# Antibody Fv variants against a charged surface of a recombinase

This site on the recombinase mixes acidic and basic side chains with small nonpolar patches, spread over helices and loops. A binder has to cover those patches while accommodating opposite charges that lie side by side.

Target sequence: MKGAPVTKAQQAYWSLLCDHVGCIACRADDRLNNWCSVHHIEGRTKPDAHWLVLPLCAPHHQGTGGNVIAVHINKFRFEQRYGAQLELLRQCAEILAAKGFVLPDPVPGILASLPDTRGVTRCEL

Starting Fv: VH: QVQLVQSGAEVKKPGASVKVSCKASGYTSSSDSFHWVRQAPGQGLEWMGRIGYNPGNTKYAPRLQDRVTMTRDTSTSTVYMELSSLRSEDTAVYYCARRDYIDFEYQDYWGQGTTVTVSS VL: DVVMTQSPLSLPVTLGQPASISCKSSQSLLHGGGNSDLNWFQQRPGQSPRRLIYEYSNRSSGVPDRFSGSGSGTDFTLKISRVEAEDVGVYYCMQTHQESRTFGQGTRLEIK

A model of the two together, with the target as the first chain:
């Protein structure tokens, strides 16, 4: 199955993520790393695929050595460490909004329709 | 504006445990990470560990990992550091610190420090 | 662990003169994009530490522009262009390249 081409609006959103959020996994580790690319949470073929993305550095995205957990190498361990990918997406949007960026039109609606996963991975009090 | 307020000074005997609390006010998001850093009298800073927003994102300094436990209570915006099997070398001021998750250019928030004295 | 080595450990400086503190890491702190995971902290007498520099060269908010960071990879420098009385304290480098953070030993800056 072949996904839609990336639009200019989607590429601009990807640039906001990489430039102003940076690698969301590095950020969760209290490191700032803007040298990143986007990772498609649900693959590239769904209608909203190019909006359902995370900014990740190459080590967290593809695995380039060291002690980091890459989502493409072990999705389960990545999510065990960093939480659900949809929750990370909400955090990216929260960061952009807090920095004063207006999210592109589809994103707020997409985020509002996502399941609430905040309690599942963070409720081990 | 965020403030971190730590629990009061503790005096302990060797072999005991201590649990220090750090309460954040003026901020309720669970997305931030908290660090614990200690400083023995007249010595430098030693990083003890970090507790992240996700429980699986907790990391301890290797030298302490078998004796330290960090927990958080998001309902009260409080983090805890518990150090067991105390030794006289654990006498220090213990700081909690929180980095601004949204914008790393802003200053960190640091607690006032908690003095833990371990003496026989 | 990444070992962070500072020099000098004691730095007496005349008011208004420059100061320079070196920090060396036991392994490269470089990540993609040419930035390094190196931070500088200041601890004034009787106070909690505060961050001066993040990502080796960026000043944190509210830090005077007389403070600057430079270096790459394993060798880093904190410079104060003109030391003021309020700069008295201990300065620490800290790496965030590894999950287990480590500080340098500290450099005590004093006015002579």
């Amino acid at each position: 199955m072949k996904g839609a081409p990336v639009t200019k609006a989607q590429q601009a959103y990807w640039s906001l993520l990489c430039d102003h959020v940076g690698c969301i996994a590095c950020r969760a580790d209290d490191r700032l790393n803007n040298w990143c690319s986007v990772h498609h949470i649900e693959g590239r073929t769904k209608p909203d695929a190019h909006w359902l993305v995370l900014p990740l550095c190459a080590p967290h995205h593809q695995g380039t050595g060291g002690n980091v957990i890459a989502v493409h190498i072990n999705k389960f361990r990545f999510e065990q460490r960093y939480g659900a990918q949809l929750e990370l997406l909400r955090q990216c949007a929260e960061i952009l909004a807090a920095k004063g960026f207006v999210l592109p039109d589809p994103v707020p609606g997409i985020l509002a329709s996502l399941p609430d996963t905040r309690g599942v991975t963070r409720c081990e009090l | 504006q965020v403030q971190l307020v730590q629990s009061g000074a503790e005096v302990k005997k060797p072999g005991a445990s201590v649990k220090v609390s750090c309460k954040a006010s003026g901020y309720t998001s669970s997305s931030d990470s908290f660090h614990w850093v200690r400083q023995a009298p007249g010595q430098g800073l030693e990083w003890m560990g970090r507790i992240g927003y996700n429980p699986g994102n907790t990391k301890y300094a290797p030298r302490l990992q078998d004796r330290v436990t960090m927990t958080r209570d998001t309902s009260t915006s409080t983090v805890y550091m518990e150090l067991s099997s105390l030794r006289s070398e654990d006498t220090a001021v213990y700081y909690c610190a929180r980095r601004d998750y949204i914008d790393f250019e802003y200053q960190d928030y640091w607690g006032q420090g908690t003095t833990v004295t371990v003496s026989s | 662990d990444v070992v962070m080595t500072q020099s000098p450990l004691s730095l007496p400086v005349t008011l208004g003169q420059p100061a320079s503190i070196s920090c060396k890491s036991s392994q490269s702190l470089l990540h993609g994009g040419g930035n390094s995971d190196l931070n500088w902290f200041q601890q004034r007498p009787g106070q909690s530490p505060r961050r001066l520099i993040y990502e080796y060269s960026n000043r944190s908010s509210g830090v005077p522009d007389r403070f600057s960071g430079s270096g790459s990879g394993t060798d880093f420098t904190l410079k104060i262009s003109r030391v003021e009385a309020e700069d008295v304290g201990v300065y620490y480098c800290m790496q965030t390249h590894q999950e287990s953070r480590t500080f340098g030993q500290g450099t005590r800056l004093e006015i002579k």

Every structure and every effect on binding described here comes from computation, not experiment. Binder residues are marked HC (heavy chain) or LC (light chain), and target residues carry no prefix. Numbering is sequential along each chain. Each variant is built on the running best, initially the starting Fv.

(1) Against the target, the HC N54D/HC F104R variant is predicted to perform far worse than the running best. In CDR-H3, HC F104 lies against D30, R31 and L32. Arginine gives up that patch and the pose shifts, while HC position 54 stays peripheral. Losing the ring is a plausible cause, although neither mutation is tested alone.

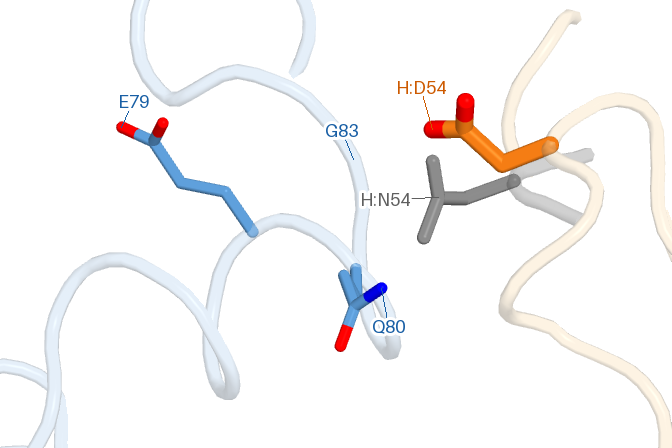
HC N54D near E79, Q80 and G83, with the old side chain gray, the new one orange and target residues blue. Throughout, dashed lines are the polar contacts of just the one model drawn; some don't hold up in repeat predictions, and the text doesn't count them.

(2) HC G56A with HC Y101L seems binding-neutral in the model and is not kept. Leucine preserves the backbone hydrogen bond to R27 and the packing against R27 and A28, trading a hydrogen bond to Q91 for contact with D30. HC A56 only grazes Q80. The tyrosine ring therefore appears replaceable.

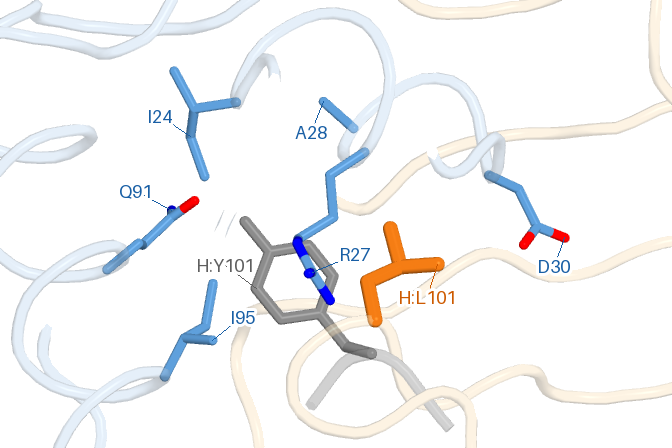
HC Y101L among R27, A28, D30 and Q91.

(3) The HC N54S/LC E55R change sharply hurts predicted binding. HC S54 finds no stable partner, and LC R55 in CDR-L2 rests against L32 as glutamate does. Reversing a charge near the loop bearing R31 may be unfavorable, but the contacts do not explain so large a loss.

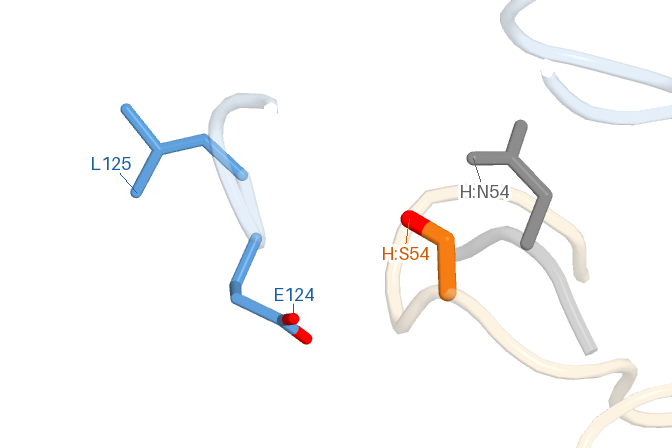
HC N54S, shown with E124 and L125.

(4) The HC R99V/HC F104E variant is predicted to perform far worse than the running best. No reliable pose emerges, so its contacts are unknown. Removing a positive charge near D30 and replacing the ring over D30 and L32 with an acid could plausibly add repulsion while sacrificing packing.

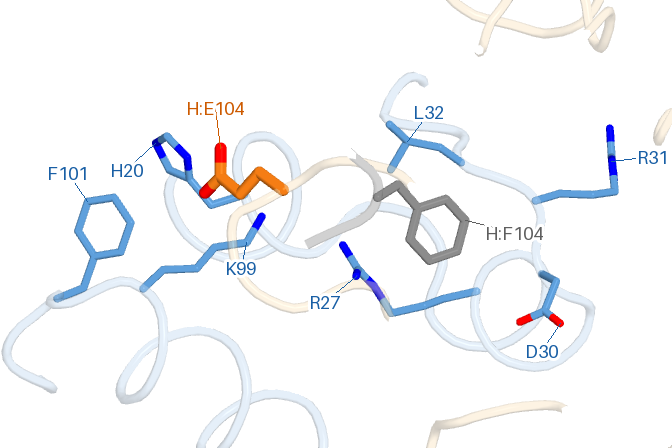
HC F104E laid onto the earlier pose, with D30, R31 and L32.

(5) HC I102F with LC E55L seems neutral for modelled binding and is set aside. HC F102 extends its position's contact from I95 to E94, and LC L55 still meets L32. The pose shifts and HC F104 leaves its patch, suggesting that new contacts, including an HC S31 hydrogen bond to Q91, can offset that loss.

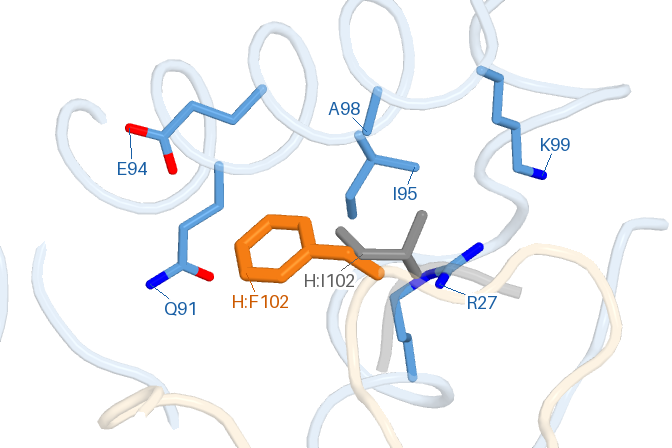
HC I102F beside E94, I95 and A98.

(6) The HC P55W/LC E55Y change hurts predicted binding. In CDR-H2, tryptophan replaces an unengaged proline and reaches G83, A84, E87, T117 and R122. LC Y55 covers R31 as well as L32. The pose shifts, perhaps to fit the larger rings, and the added contact brings no net benefit.

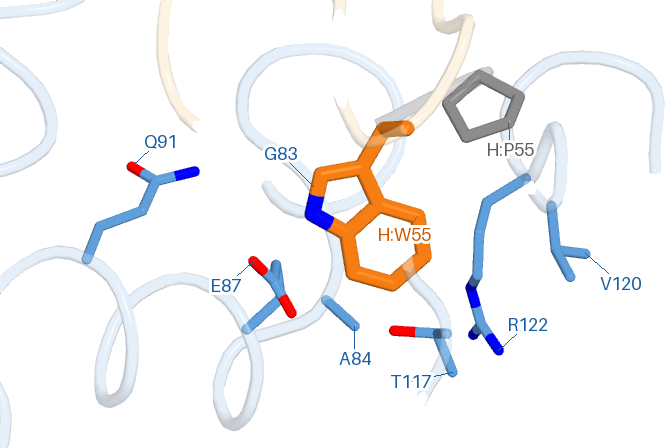
HC P55W with G83, A84, E87, T117 and R122.

(7) The HC N54R/LC G33N variant is expected to perform worse than the running best. Both positions go from glancing contact to packing, HC R54 against G83 and LC N33 against W35. These contacts leave the decline unexplained.

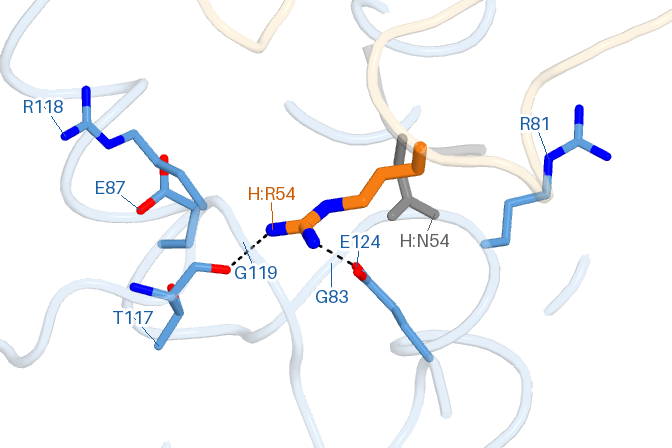
HC N54R near R81, G83 and R118.

(8) HC R50I with HC P55N seems to hurt modelled binding. Isoleucine removes a positive charge close to R81 but makes no lasting contact itself. HC N55 gains hydrogen bonds to the backbone of Q80 and R81, and the pose shifts. Both changes look locally favorable, so the cost may lie in that rearrangement.

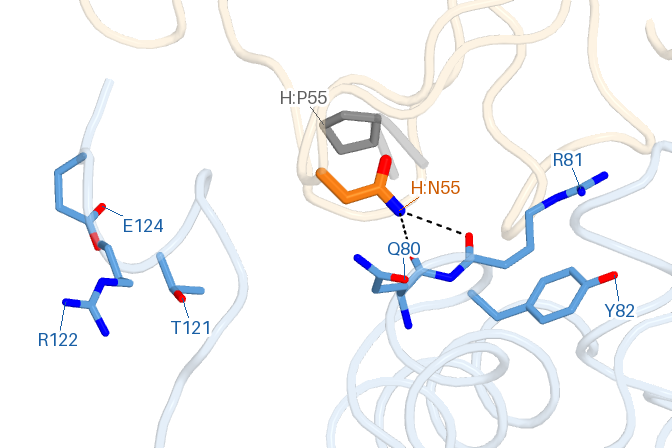
HC P55N beside Q80, R81 and Y82.

(9) The HC N57L/LC D37Y change helps predicted binding, and this variant becomes the running best. In CDR-H2, leucine gives up a hydrogen bond to R81 and nestles against A28, R81 and Y82. In CDR-L1, tyrosine stays against R31 without the former salt bridge. Elsewhere, HC R50 gains a salt bridge to D30, and HC S31 a hydrogen bond to Q91. Arginine offers an aliphatic stem and a flat face, which may explain why packing can replace polar pairing here, though neither mutation can be credited alone.

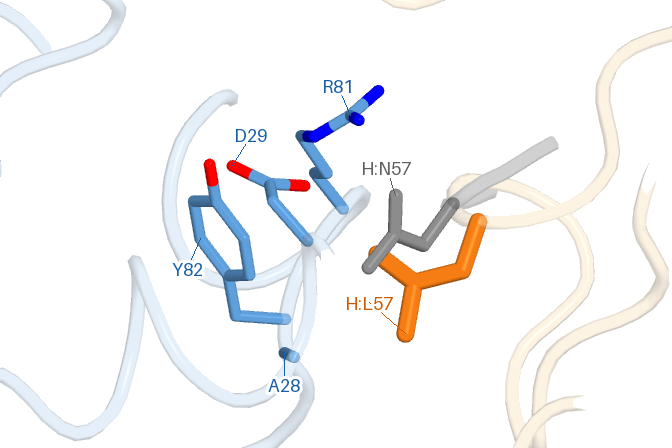
HC N57L with A28, D29, R81 and Y82.

(10) The HC N54Y/LC H97K variant is predicted to perform worse than the new running best. HC N54 now hydrogen-bonds to the backbone of Q80 and R81, and tyrosine exchanges those bonds for packing against Y82, G83 and R122. LC K97 retains the backbone hydrogen bond to R31, making the HC mutation the likelier cause.

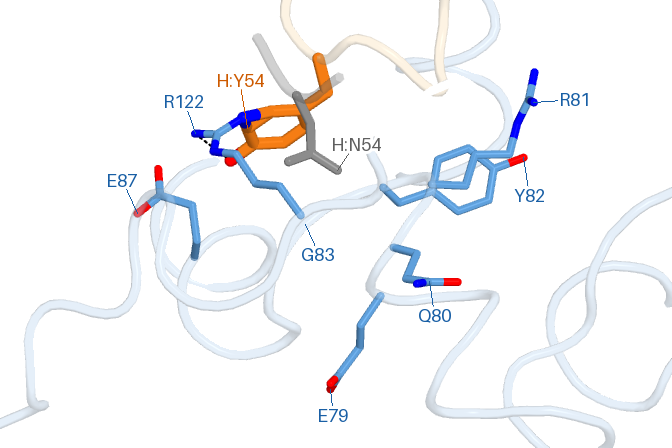
HC N54Y among Q80, R81, Y82, G83 and R122.

(11) HC S30R with HC N54E seems binding-neutral in the model and is not adopted. HC E54 also loses the backbone hydrogen bonds and lies against G83, while HC R30 turns a faint contact with R118 into packing. That gain, with added CDR-H3 contact at A28 and D30, may compensate.

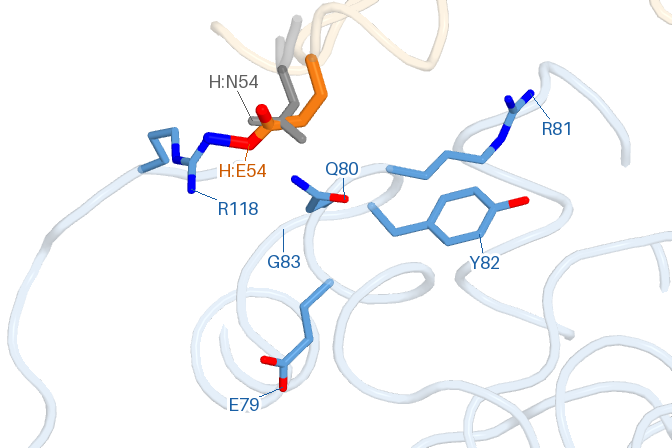
HC N54E near Q80, R81 and G83.

(12) The HC R99Q/LC Y37F change is neutral for predicted binding, so the running best stands. Glutamine settles against D30, which arginine only brushes, and phenylalanine keeps the contact with R31. At LC position 37, the ring probably matters more than the hydroxyl.

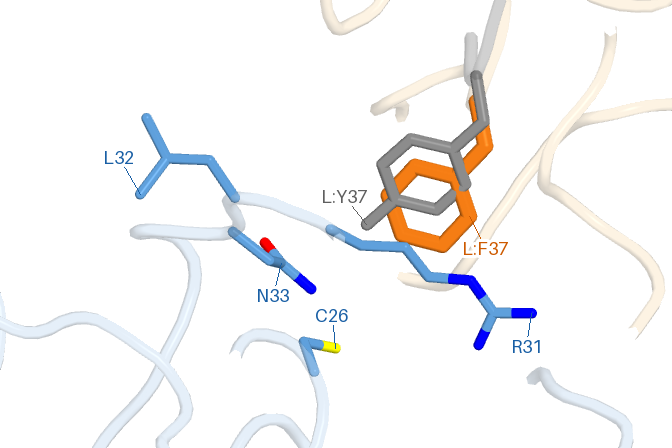
LC Y37F beside R31, L32 and N33.

(13) The HC S31H/HC R50D variant is expected to perform worse than the running best. Histidine keeps the hydrogen bond to Q91 and also reaches E87. Aspartate turns the like-charge approach to R81 into a salt bridge, but forfeits the D30 salt bridge, the A28 backbone hydrogen bond and the D29 packing. The pose shifts, and HC H35 loses its bond to D30. Holding D30 appears to be worth more than pairing with R81.

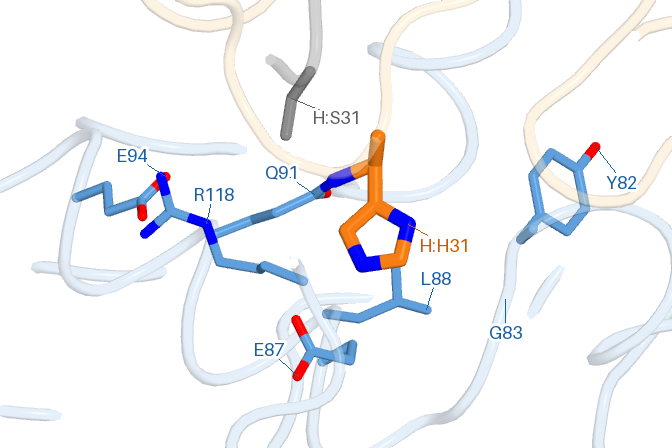
HC S31H with E87, L88 and Q91.

(14) HC S31Y with LC N35R seems to help modelled binding, and both mutations enter the running best. In CDR-H1, tyrosine spans E87 and Q91, hydrogen-bonding to E87 where serine bonds to Q91. LC position 35 goes from skimming L32 to having no stable partner. The tyrosine is thus the likelier contributor, although an indirect effect of the arginine remains possible.

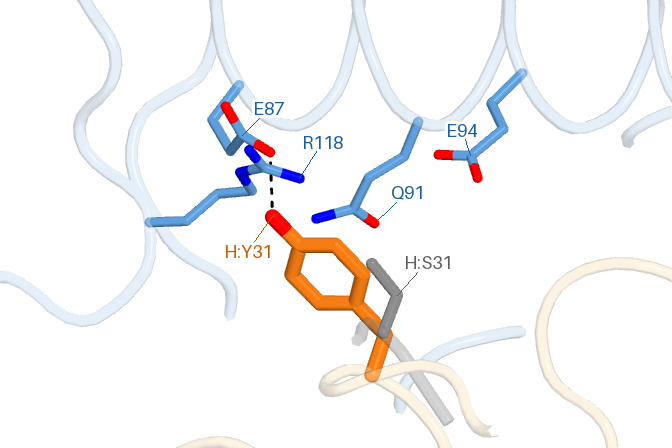
HC S31Y beside E87, Q91 and E94.

(15) The HC I102L/LC G32Q change is neutral for predicted binding and is not carried forward. Leucine adds A98 to the contacts with E94 and I95. Glutamine trades a backbone hydrogen bond to W35 for one to the G65 backbone and touches P59. At D30, HC R99 gains a salt bridge as HC S33 loses a hydrogen bond. The exchanges apparently cancel.

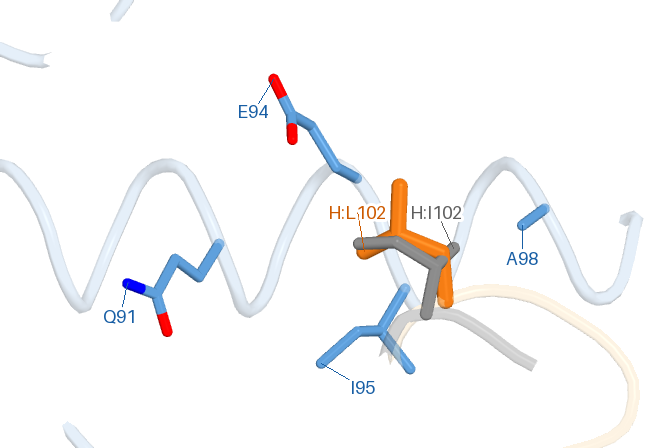
HC I102L with E94, I95 and A98.

(16) The HC Y31F/HC R99E variant is predicted to perform far worse than the running best. Without the hydroxyl, HC F31 loses E87 and lies against Q91 and E94. HC E99 replaces packing against D30 with a nearby negative charge, and the pose shifts. Since glutamine is tolerated there in variant 12, repulsion is a likelier problem than loss of the arginine, and the missing E87 bond may add to it.

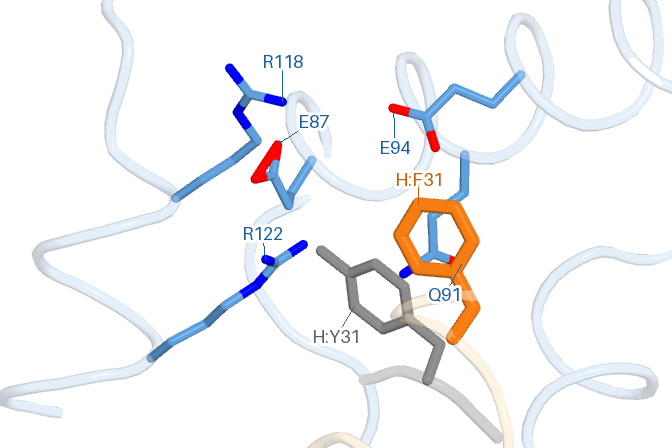
HC Y31F near E87, Q91 and E94.

The best design overall is variant 14, which carries HC S31Y, HC N57L, LC N35R and LC D37Y. It is predicted to bind better than the starting Fv, and its interface is modelled with confidence.

Final Fv: VH: QVQLVQSGAEVKKPGASVKVSCKASGYTSSYDSFHWVRQAPGQGLEWMGRIGYNPGLTKYAPRLQDRVTMTRDTSTSTVYMELSSLRSEDTAVYYCARRDYIDFEYQDYWGQGTTVTVSS VL: DVVMTQSPLSLPVTLGQPASISCKSSQSLLHGGGRSYLNWFQQRPGQSPRRLIYEYSNRSSGVPDRFSGSGSGTDFTLKISRVEAEDVGVYYCMQTHQESRTFGQGTRLEIK

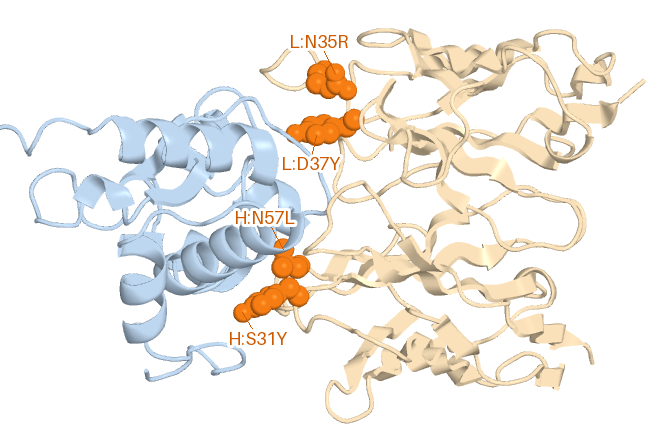
The final complex, with the target pale blue, the binder pale orange and side chains that differ from the start as orange spheres.

The predictions favor a binder that surrounds D30 with hydrogen-bond donors and positive charge, supplied by HC S33, HC H35, HC R50 and HC R99. Around this polar center they favor packing: a ring at HC position 104 over D30 to L32, another at LC position 37 against R31, and leucine at HC position 57 against A28, R81 and Y82, with LC E99 pairing with R81. Along the helix from E87 to I95, they favor tyrosine at HC position 31 and accept several hydrophobic side chains at HC positions 101 and 102. Asparagine remains the safest choice at HC position 54, beside the R81 backbone.

Because the mutations come in pairs, single-position preferences are inferences. With that limit, the predictions argue against acids near D30, charged replacements for HC F104, removal of HC R50, arginine at LC position 55, and bulky additions at the edge of CDR-H2.